# Mutational analysis of an antibody Fv against an HxlR family regulator

The target is a bacterial transcriptional regulator of the HxlR family.

Target sequence: MKINRSNCPLASALDIVGDKWSLLVIRDLFLGKKTFTEFLKSPEKIATNILANRLETLSKKGLLKYTKLPNDQKTKIYYLTDKGIDMYPIIYEMINWSSRNINMEFGHTGKVLINHFENTQQEIVIADAQSAYRSERLDILAHSS

Starting Fv, with heavy (HC) and light (LC) chains each numbered sequentially: VH: EVQLVESGGGLVQPGGSLRLSCAASGFTISKFFIHWVRQAPGKGLEWVGWIYPKDNDTDYADSVKGRFTISADTSKNTAYLQMNSLRAEDTAVYYCARLQMPEDYWGQGTLVTVSS VL: DIQMTQSPSSLSASVGDRVTITCRASQDSGFFLAWYQQKPGKAPKLLIYSAYLLASGVPSRFSGSGSGTDFTLTISSLQPEDFATYYCQQSFTTPYTFGQGTKVEIK

Predicted structure:
Amino acid sequence: MKINRSNCPLASALDIVGDKWSLLVIRDLFLGKKTFTEFLKSPEKIATNILANRLETLSKKGLLKYTKLPNDQKTKIYYLTDKGIDMYPIIYEMINWSSRNINMEFGHTGKVLINHFENTQQEIVIADAQSAYRSERLDILAHSS
Amino acid sequence: EVQLVESGGGLVQPGGSLRLSCAASGFTISKFFIHWVRQAPGKGLEWVGWIYPKDNDTDYADSVKGRFTISADTSKNTAYLQMNSLRAEDTAVYYCARLQMPEDYWGQGTLVTVSS
Amino acid sequence: DIQMTQSPSSLSASVGDRVTITCRASQDSGFFLAWYQQKPGKAPKLLIYSAYLLASGVPSRFSGSGSGTDFTLTISSLQPEDFATYYCQQSFTTPYTFGQGTKVEIK
Repeated sequence: MKINRSNCPLASALDIVGDKWSLLVIRDLFLGKKTFTEFLKSPEKIATNILANRLETLSKKGLLKYTKLPNDQKTKIYYLTDKGIDMYPIIYEMINWSSRNINMEFGHTGKVLINHFENTQQEIVIADAQSAYRSERLDILAHSS
Repeated sequence: EVQLVESGGGLVQPGGSLRLSCAASGFTISKFFIHWVRQAPGKGLEWVGWIYPKDNDTDYADSVKGRFTISADTSKNTAYLQMNSLRAEDTAVYYCARLQMPEDYWGQGTLVTVSS
Repeated sequence: DIQMTQSPSSLSASVGDRVTITCRASQDSGFFLAWYQQKPGKAPKLLIYSAYLLASGVPSRFSGSGSGTDFTLTISSLQPEDFATYYCQQSFTTPYTFGQGTKVEIK
């Protein structure tokens, strides 16, 4: 666990999600991934030990939790807390910043997402992503033990 | 008001070619992905491909790759589907669409019949 | 490519019935799942996007759920105008494949 470097709000946020992987795990939860095995399949190819550490840290910081299905007590089903869901606007702004400032050819999925952000009001994009996720979380919790 | 109108469908022999047009009004096509979707008589929907005219980026279903080309003329606000080496299984109603959620806009479709 | 398999291929139902249609993706499709309604001779119409969200003007009797590979469309109380063919479509990656369709017919 990191020791707080300062009382700066930005520094404090980075102490939680300032590594290369934590925001990608949160992104993957917003993409419907829920299990350790599913997170490992992300194109960025996170190592198993790093993923385990990030899931633990995000859980201890209150951004995610897990549950289990009644008929599968081996598999952890991860879900975002409201604190974790509140990270989506930050991911939204980072994607927009990358779109404007990084000169590269993004993949087709990235282009579709960037086009959606450009043609849709920010409030709607964020509300839709968070609402779809909250609906899935309700389904997860309704079916868990 | 957003509208899409397909044209250019008709009867064509196997091995032939045909170009479909998708004329857009009420929006600027350069800002949106324009999709082509087809439906064979009595069958389901099949995605054909798309164009993002801003970048001239295209992608295609495997069933049409190498035979079909999607293009756009932004000065005419029109997308095109060039169909070459046509086969009987390409017989379908062809739709163009703007599928930018939460809204969808479709043309009425144009029929292409590939028959001897 | 991600293949989408709908179940059932057709069903018969009465006005007022609860109808459930399922769609299975061959690969993880996240939330990138739409449901379309199509009536004979007409273009498709969007019902559900992002697996859960109602499109503009769609009645609240329609609902969607699921993520990843397993998705469901539910009509809570079937109305006469709901007799149509329903398609799921994934938009996670190209090609943006449709399911084969489910025809909902009057009993």

All structures and outcomes here are computed predictions, not measurements, and real binding may differ.

## 1. LC p.Asp28Ser and LC p.Phe92Arg

LC Asp28 in CDR-L1 and LC Phe92 in CDR-L3 only graze target Lys33 and Thr109, respectively (residues without a chain label belong to the target). With serine and arginine in their places, the candidate ranks about level with the starting design, which remains the running best. The serine makes no lasting contact, and the arginine sits near the similarly charged Lys33, so neither appears to find a useful partner.

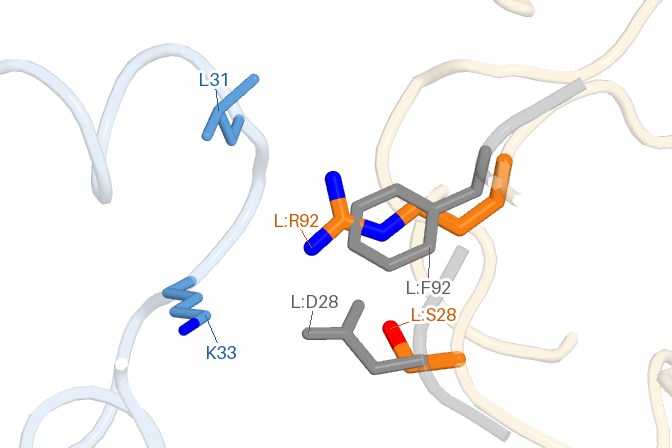
LC p.Phe92Arg and LC p.Asp28Ser near Leu31 and Lys33, with old side chains gray, new ones orange and target residues blue. These views use one predicted model apiece and draw its polar contacts as dashes; the discussion ignores those that don't recur across predictions.

## 2. HC p.Tyr52Phe and LC p.Phe31Tyr

HC Tyr52 in CDR-H2, which packs and hydrogen-bonds with Asn115, loses its hydroxyl. LC Phe31 in CDR-L1, nestled against Phe30, Leu31, Gly32, Tyr133 and Glu136, gains one. The candidate scores far below the running best and is dropped. No reliable binding geometry emerges, so contacts cannot explain the result or single out either mutation.

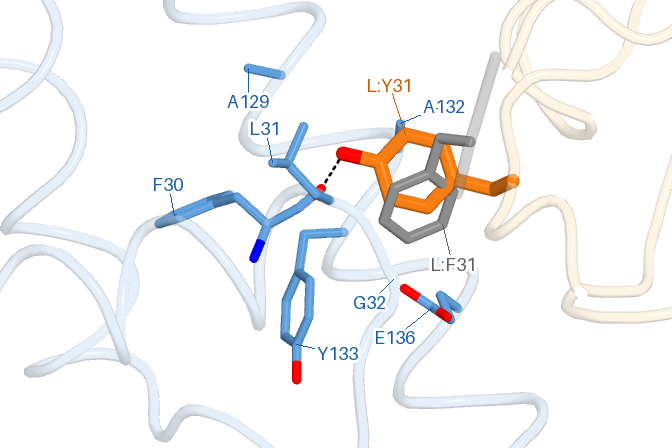
LC p.Phe31Tyr with target residues including Phe30, Leu31, Tyr133 and Glu136.

## 3. HC p.Phe33Met

Methionine replaces HC Phe33 of CDR-H1, whose ring lies against Lys111, Val112 and Asn115. The modelled interaction gets weaker, and phenylalanine stays. Methionine retains only Val112, which HC Trp50 ceases to touch, although HC Tyr52 gains a hydrogen bond to Glu118. A broad ring probably covers this helix face better than a flexible chain.

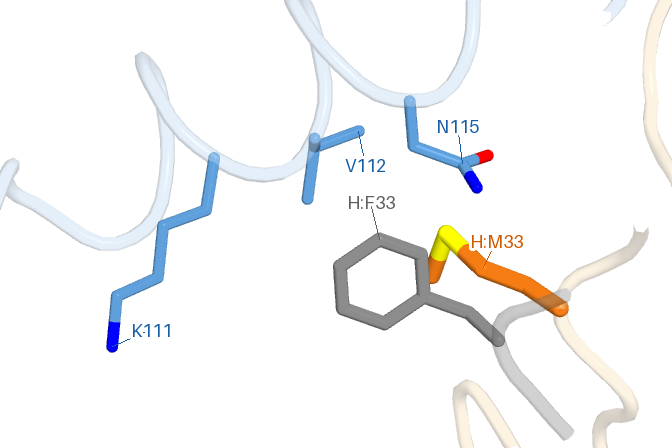
HC p.Phe33Met beside Lys111, Val112 and Asn115.

## 4. LC p.Phe31Met

LC Phe31, lying between the target's Phe30–Gly32 segment and Tyr133 and Glu136, becomes methionine. This mutation is predicted to stabilize the complex and enters the running best. Methionine contacts Leu31, Gly32, Ala132 and Glu136, and its backbone hydrogen-bonds to that of Leu31. A slimmer hydrophobic side chain may let the loop settle closer to the target.

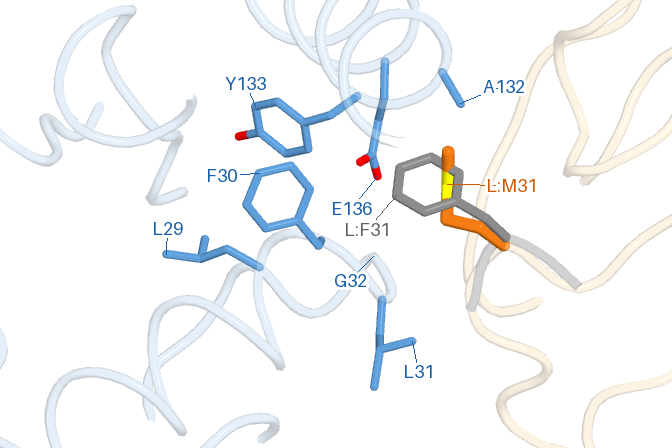
LC p.Phe31Met among target residues including Leu31, Gly32, Ala132 and Glu136.

## 5. HC p.Met101Ile and LC p.Thr94Ser

HC Met101 in CDR-H3 brushes His116 and Thr120, while LC Thr94 in CDR-L3 has no persistent partner. The double mutant ranks higher, and both mutations are carried forward.

Isoleucine packs against His116 and hydrogen-bonds to it through the backbone, while HC Gln100 loses its bond to that histidine. The serine lightly touches His108, which HC Phe33 now also reaches. Closer packing at His116 is a plausible cause, but the two contributions cannot be separated.

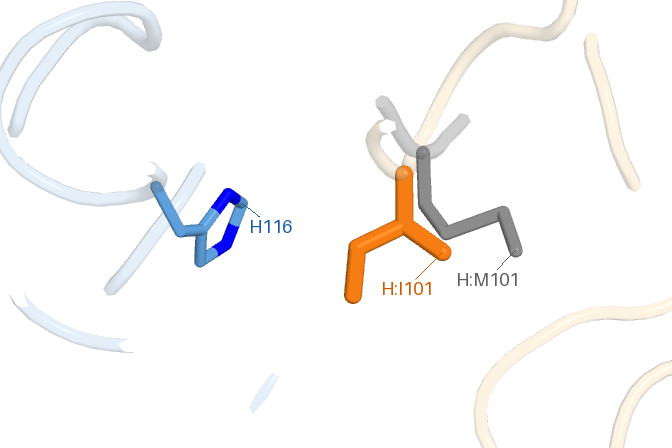
HC p.Met101Ile next to His116.

## 6. HC p.Ile101Leu

HC Ile101, which meets His116 through packing and a backbone hydrogen bond, changes to its isomer leucine. The candidate is inferior by the score and is set aside. The hydrogen bond survives but the packing does not, suggesting that branching close to the backbone suits this site.

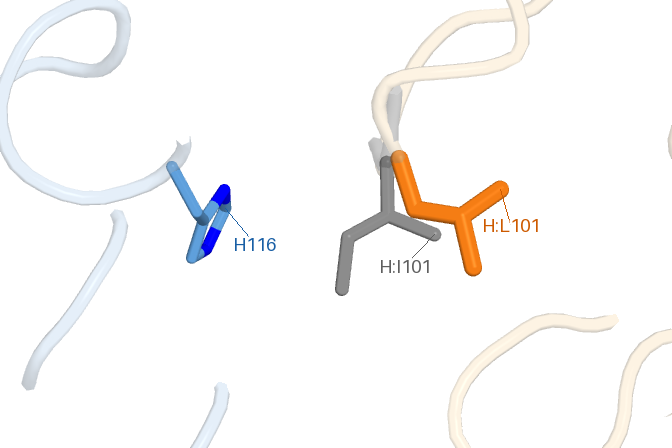
HC p.Ile101Leu next to His116.

## 7. HC p.Asp55Phe and LC p.Tyr52Thr

HC Asp55 in CDR-H2 forms a salt bridge with Lys111. LC Tyr52 in CDR-L2 lies along Ser135, Glu136 and Asp139, hydrogen-bonding to the last. Replacing both is predicted to destabilize the complex greatly, so neither mutation is kept.

Phenylalanine rests against Phe106 and Lys111 without the charge pairing, and threonine scarcely reaches Ser135. Despite some new contacts elsewhere, HC Lys31 and HC Tyr52 lose hydrogen bonds to Asn115, as does HC Ile101 to His116. Either mutation may be responsible.

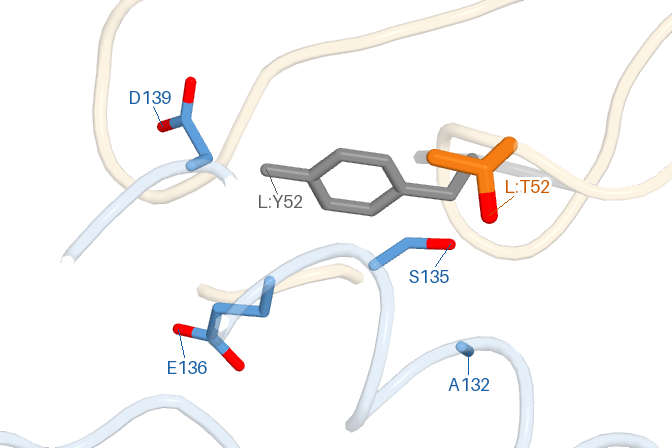
LC p.Tyr52Thr facing Ala132, Ser135, Glu136 and Asp139.

## 8. HC p.Phe33Ser and HC p.Asp55Tyr

Serine replaces HC Phe33, now against His108, Val112 and Asn115, and tyrosine replaces HC Asp55, a partner of Lys111. The candidate ranks far lower and is discarded. It cannot be placed on the target with confidence, so loss of the ring and salt bridge is only a possible explanation.

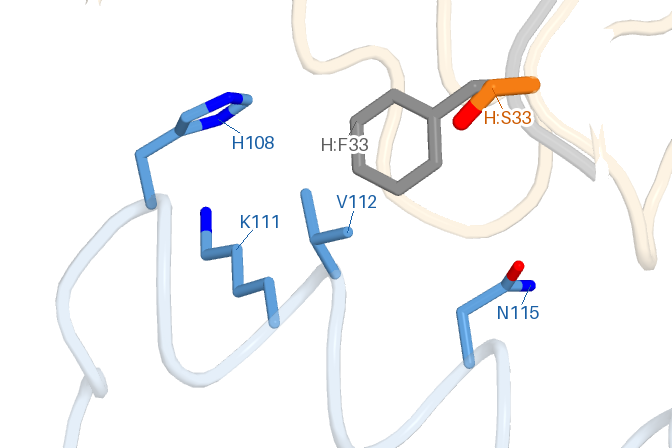
HC p.Phe33Ser overlaid on the earlier design's pose, with His108, Lys111, Val112 and Asn115.

## 9. LC p.Phe92Ile

Isoleucine takes the place of LC Phe92, which has marginal contact with Thr109. The ranking is essentially unchanged, and the running best stands. A backbone hydrogen bond to Thr109 appears, HC Gln100 meets Asn115, and LC Asp28 pairs with Lys33. The contacts do not explain why these additions bring no benefit.

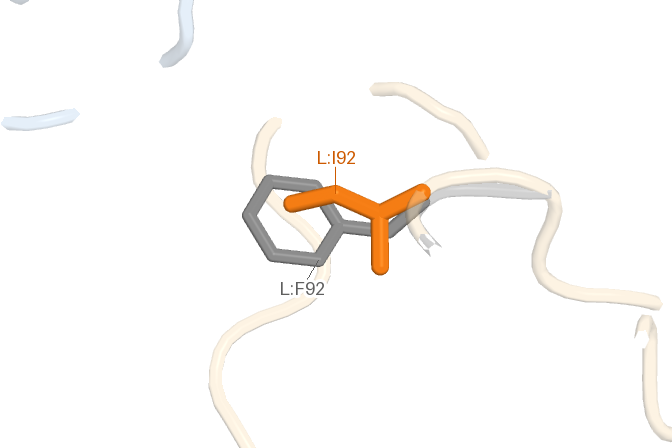
LC p.Phe92Ile, with no target residue close enough to be drawn.

## 10. LC p.Tyr96Glu

LC Tyr96 in CDR-L3, which packs and hydrogen-bonds with His108, becomes glutamate. The modelled interaction gets stronger, making this candidate the running best.

Glutamate keeps both contacts, and its carboxylate may be a better partner for histidine. Changes elsewhere could also matter: HC Gln100 packs and hydrogen-bonds with His116, while HC Asp57 approaches the similarly charged Glu105. HC Tyr52 loses its hydrogen bond to Asn115, and HC Asp55 its salt bridge.

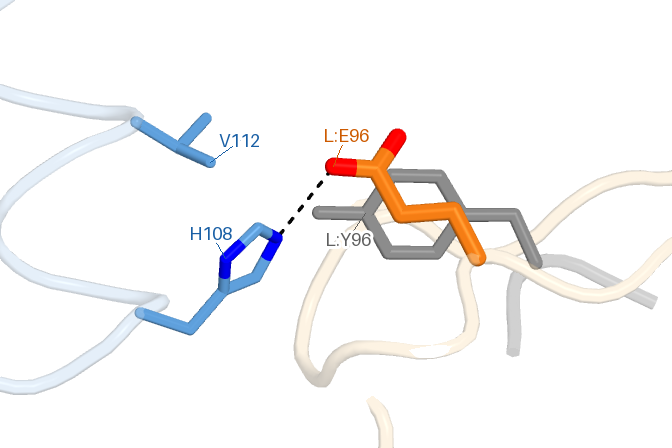
LC p.Tyr96Glu beside His108 and Val112.

## 11. HC p.Tyr52Phe

HC Tyr52, which now simply rests against Asn115, loses its hydroxyl in a single mutation. The candidate scores about the same and is not adopted. Phenylalanine only skims Asn115, and HC Phe33 loses contact with His108. This tolerance hints that LC p.Phe31Tyr harmed candidate 2, although HC Tyr52 still had a hydrogen bond to lose at that stage.

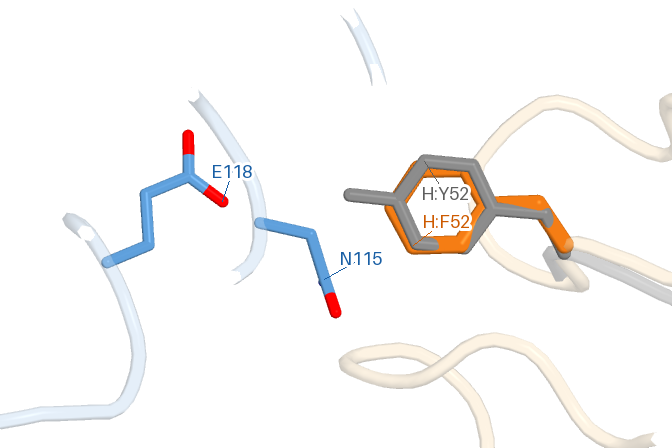
HC p.Tyr52Phe near Asn115 and Glu118.

## 12. LC p.Tyr49Asn

Framework residue LC Tyr49 lies against Asp128 and hydrogen-bonds to it. With asparagine there, the candidate scores below the running best, so tyrosine is retained. Asparagine seems too short to hold any target contact. HC Phe33 also disengages from His108, and HC Gln100 from His116.

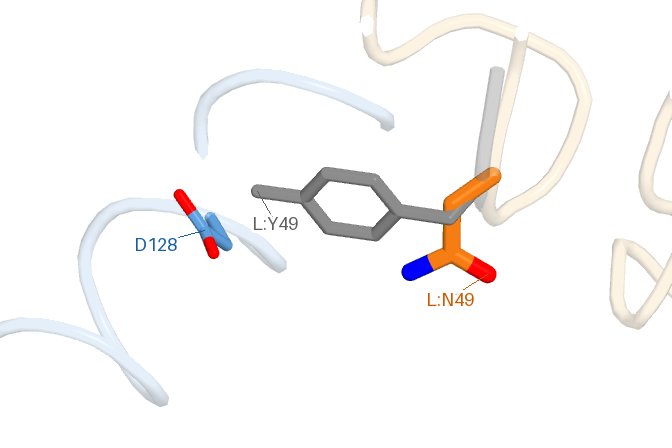
LC p.Tyr49Asn opposite Asp128.

## 13. LC p.Tyr52Arg and LC p.Leu53Pro

Two CDR-L2 neighbors change: LC Tyr52, on Ser135, Glu136 and Asp139, and LC Leu53, on Asp128, Ser131 and Ala132. The modelled interaction gets much weaker, and the pair is rejected.

Arginine forms salt bridges with Glu136 and Asp139, while proline keeps Asp128 and Ala132 but loses Ser131. The HC gains contacts with Lys111 and Thr120, yet both CDR-H3 hydrogen bonds to His116 disappear. Proline may strain the loop, or arginine may be costly to bury; neither is tested alone.

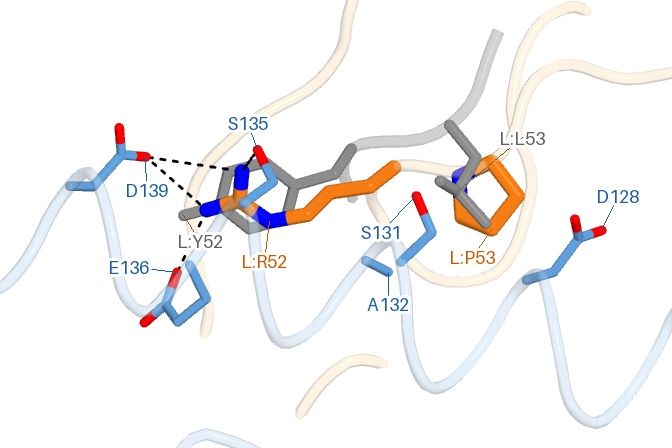
LC p.Tyr52Arg and LC p.Leu53Pro along Asp128, Ser131, Ala132, Ser135, Glu136 and Asp139.

## 14. LC p.Leu53Ala

LC Leu53, which covers Asp128, Ser131 and Ala132, is shortened to alanine. This is predicted to destabilize the complex, and leucine stays. Alanine makes no sustained contact, and the lost packing probably outweighs a restored salt bridge between HC Asp55 and Lys111.

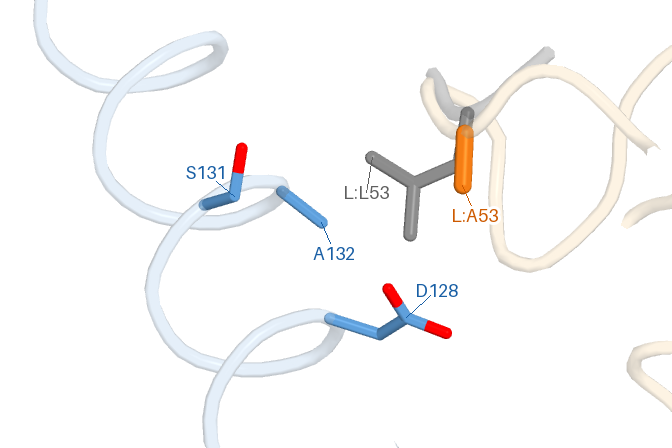
LC p.Leu53Ala facing Asp128, Ser131 and Ala132.

## 15. LC p.Phe92Ile

This mutation recurs in a design where LC Phe92 packs against Thr109 and makes a backbone hydrogen bond to it. The candidate roughly ties with the running best, which is kept. Isoleucine reproduces both contacts, suggesting that the ring is dispensable here.

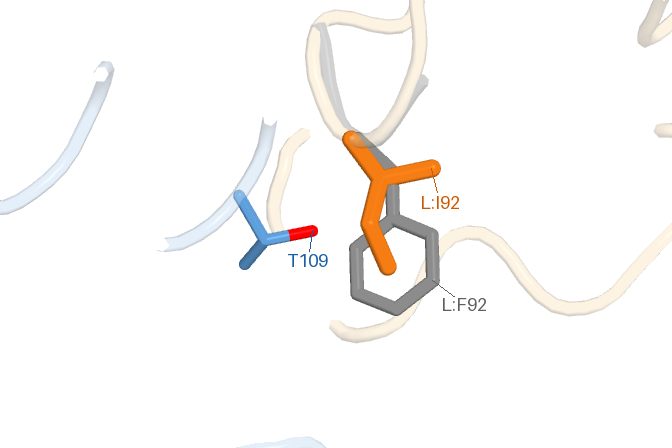
LC p.Phe92Ile beside Thr109.

## Final design and target preferences

The overall best is candidate 10, carrying HC p.Met101Ile, LC p.Phe31Met, LC p.Thr94Ser and LC p.Tyr96Glu. It ranks far higher than the starting design, and its interface is predicted with confidence.

Final sequence: VH: EVQLVESGGGLVQPGGSLRLSCAASGFTISKFFIHWVRQAPGKGLEWVGWIYPKDNDTDYADSVKGRFTISADTSKNTAYLQMNSLRAEDTAVYYCARLQIPEDYWGQGTLVTVSS VL: DIQMTQSPSSLSASVGDRVTITCRASQDSGMFLAWYQQKPGKAPKLLIYSAYLLASGVPSRFSGSGSGTDFTLTISSLQPEDFATYYCQQSFTSPETFGQGTKVEIK

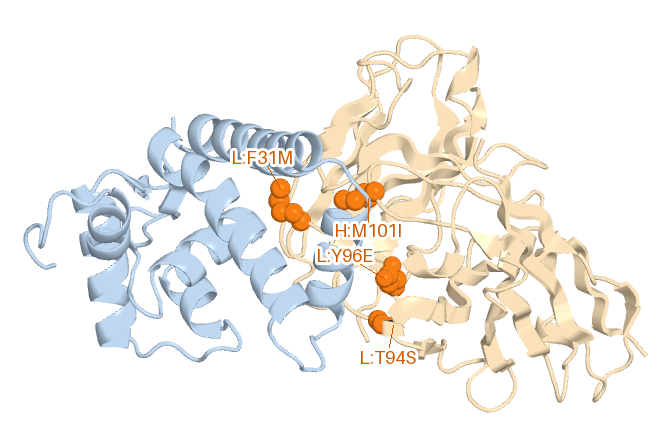
The final complex, with the target pale blue, the binder pale orange and side chains that differ from the start as orange spheres.

Along the target helix from His108 to Asn119, the predictions favor an aromatic ring at HC 33, isoleucine over leucine at HC 101 against His116, and glutamate over tyrosine at LC 96 against His108. HC Lys54 and HC Asp57 add salt bridges to Glu118 and Lys111, though their importance is untested.

Along the target's Asp128–Asp139 stretch, they favor tyrosine at LC 49, leucine at LC 53 and, on evidence from double mutants only, tyrosine at LC 52. A flexible hydrophobic methionine at LC 31 suits the space between Leu31 and Ala132. LC 92 accepts phenylalanine or isoleucine, and HC 52 tolerates phenylalanine in the final design.

The predictions disfavor shortening LC 49 or LC 53 and removing the ring at HC 33. Tyrosine at LC 31, aromatics at HC 55 and proline at LC 53 also warrant caution, although each appears only in a pair. Added salt bridges or hydrogen bonds do not by themselves ensure stronger predicted binding.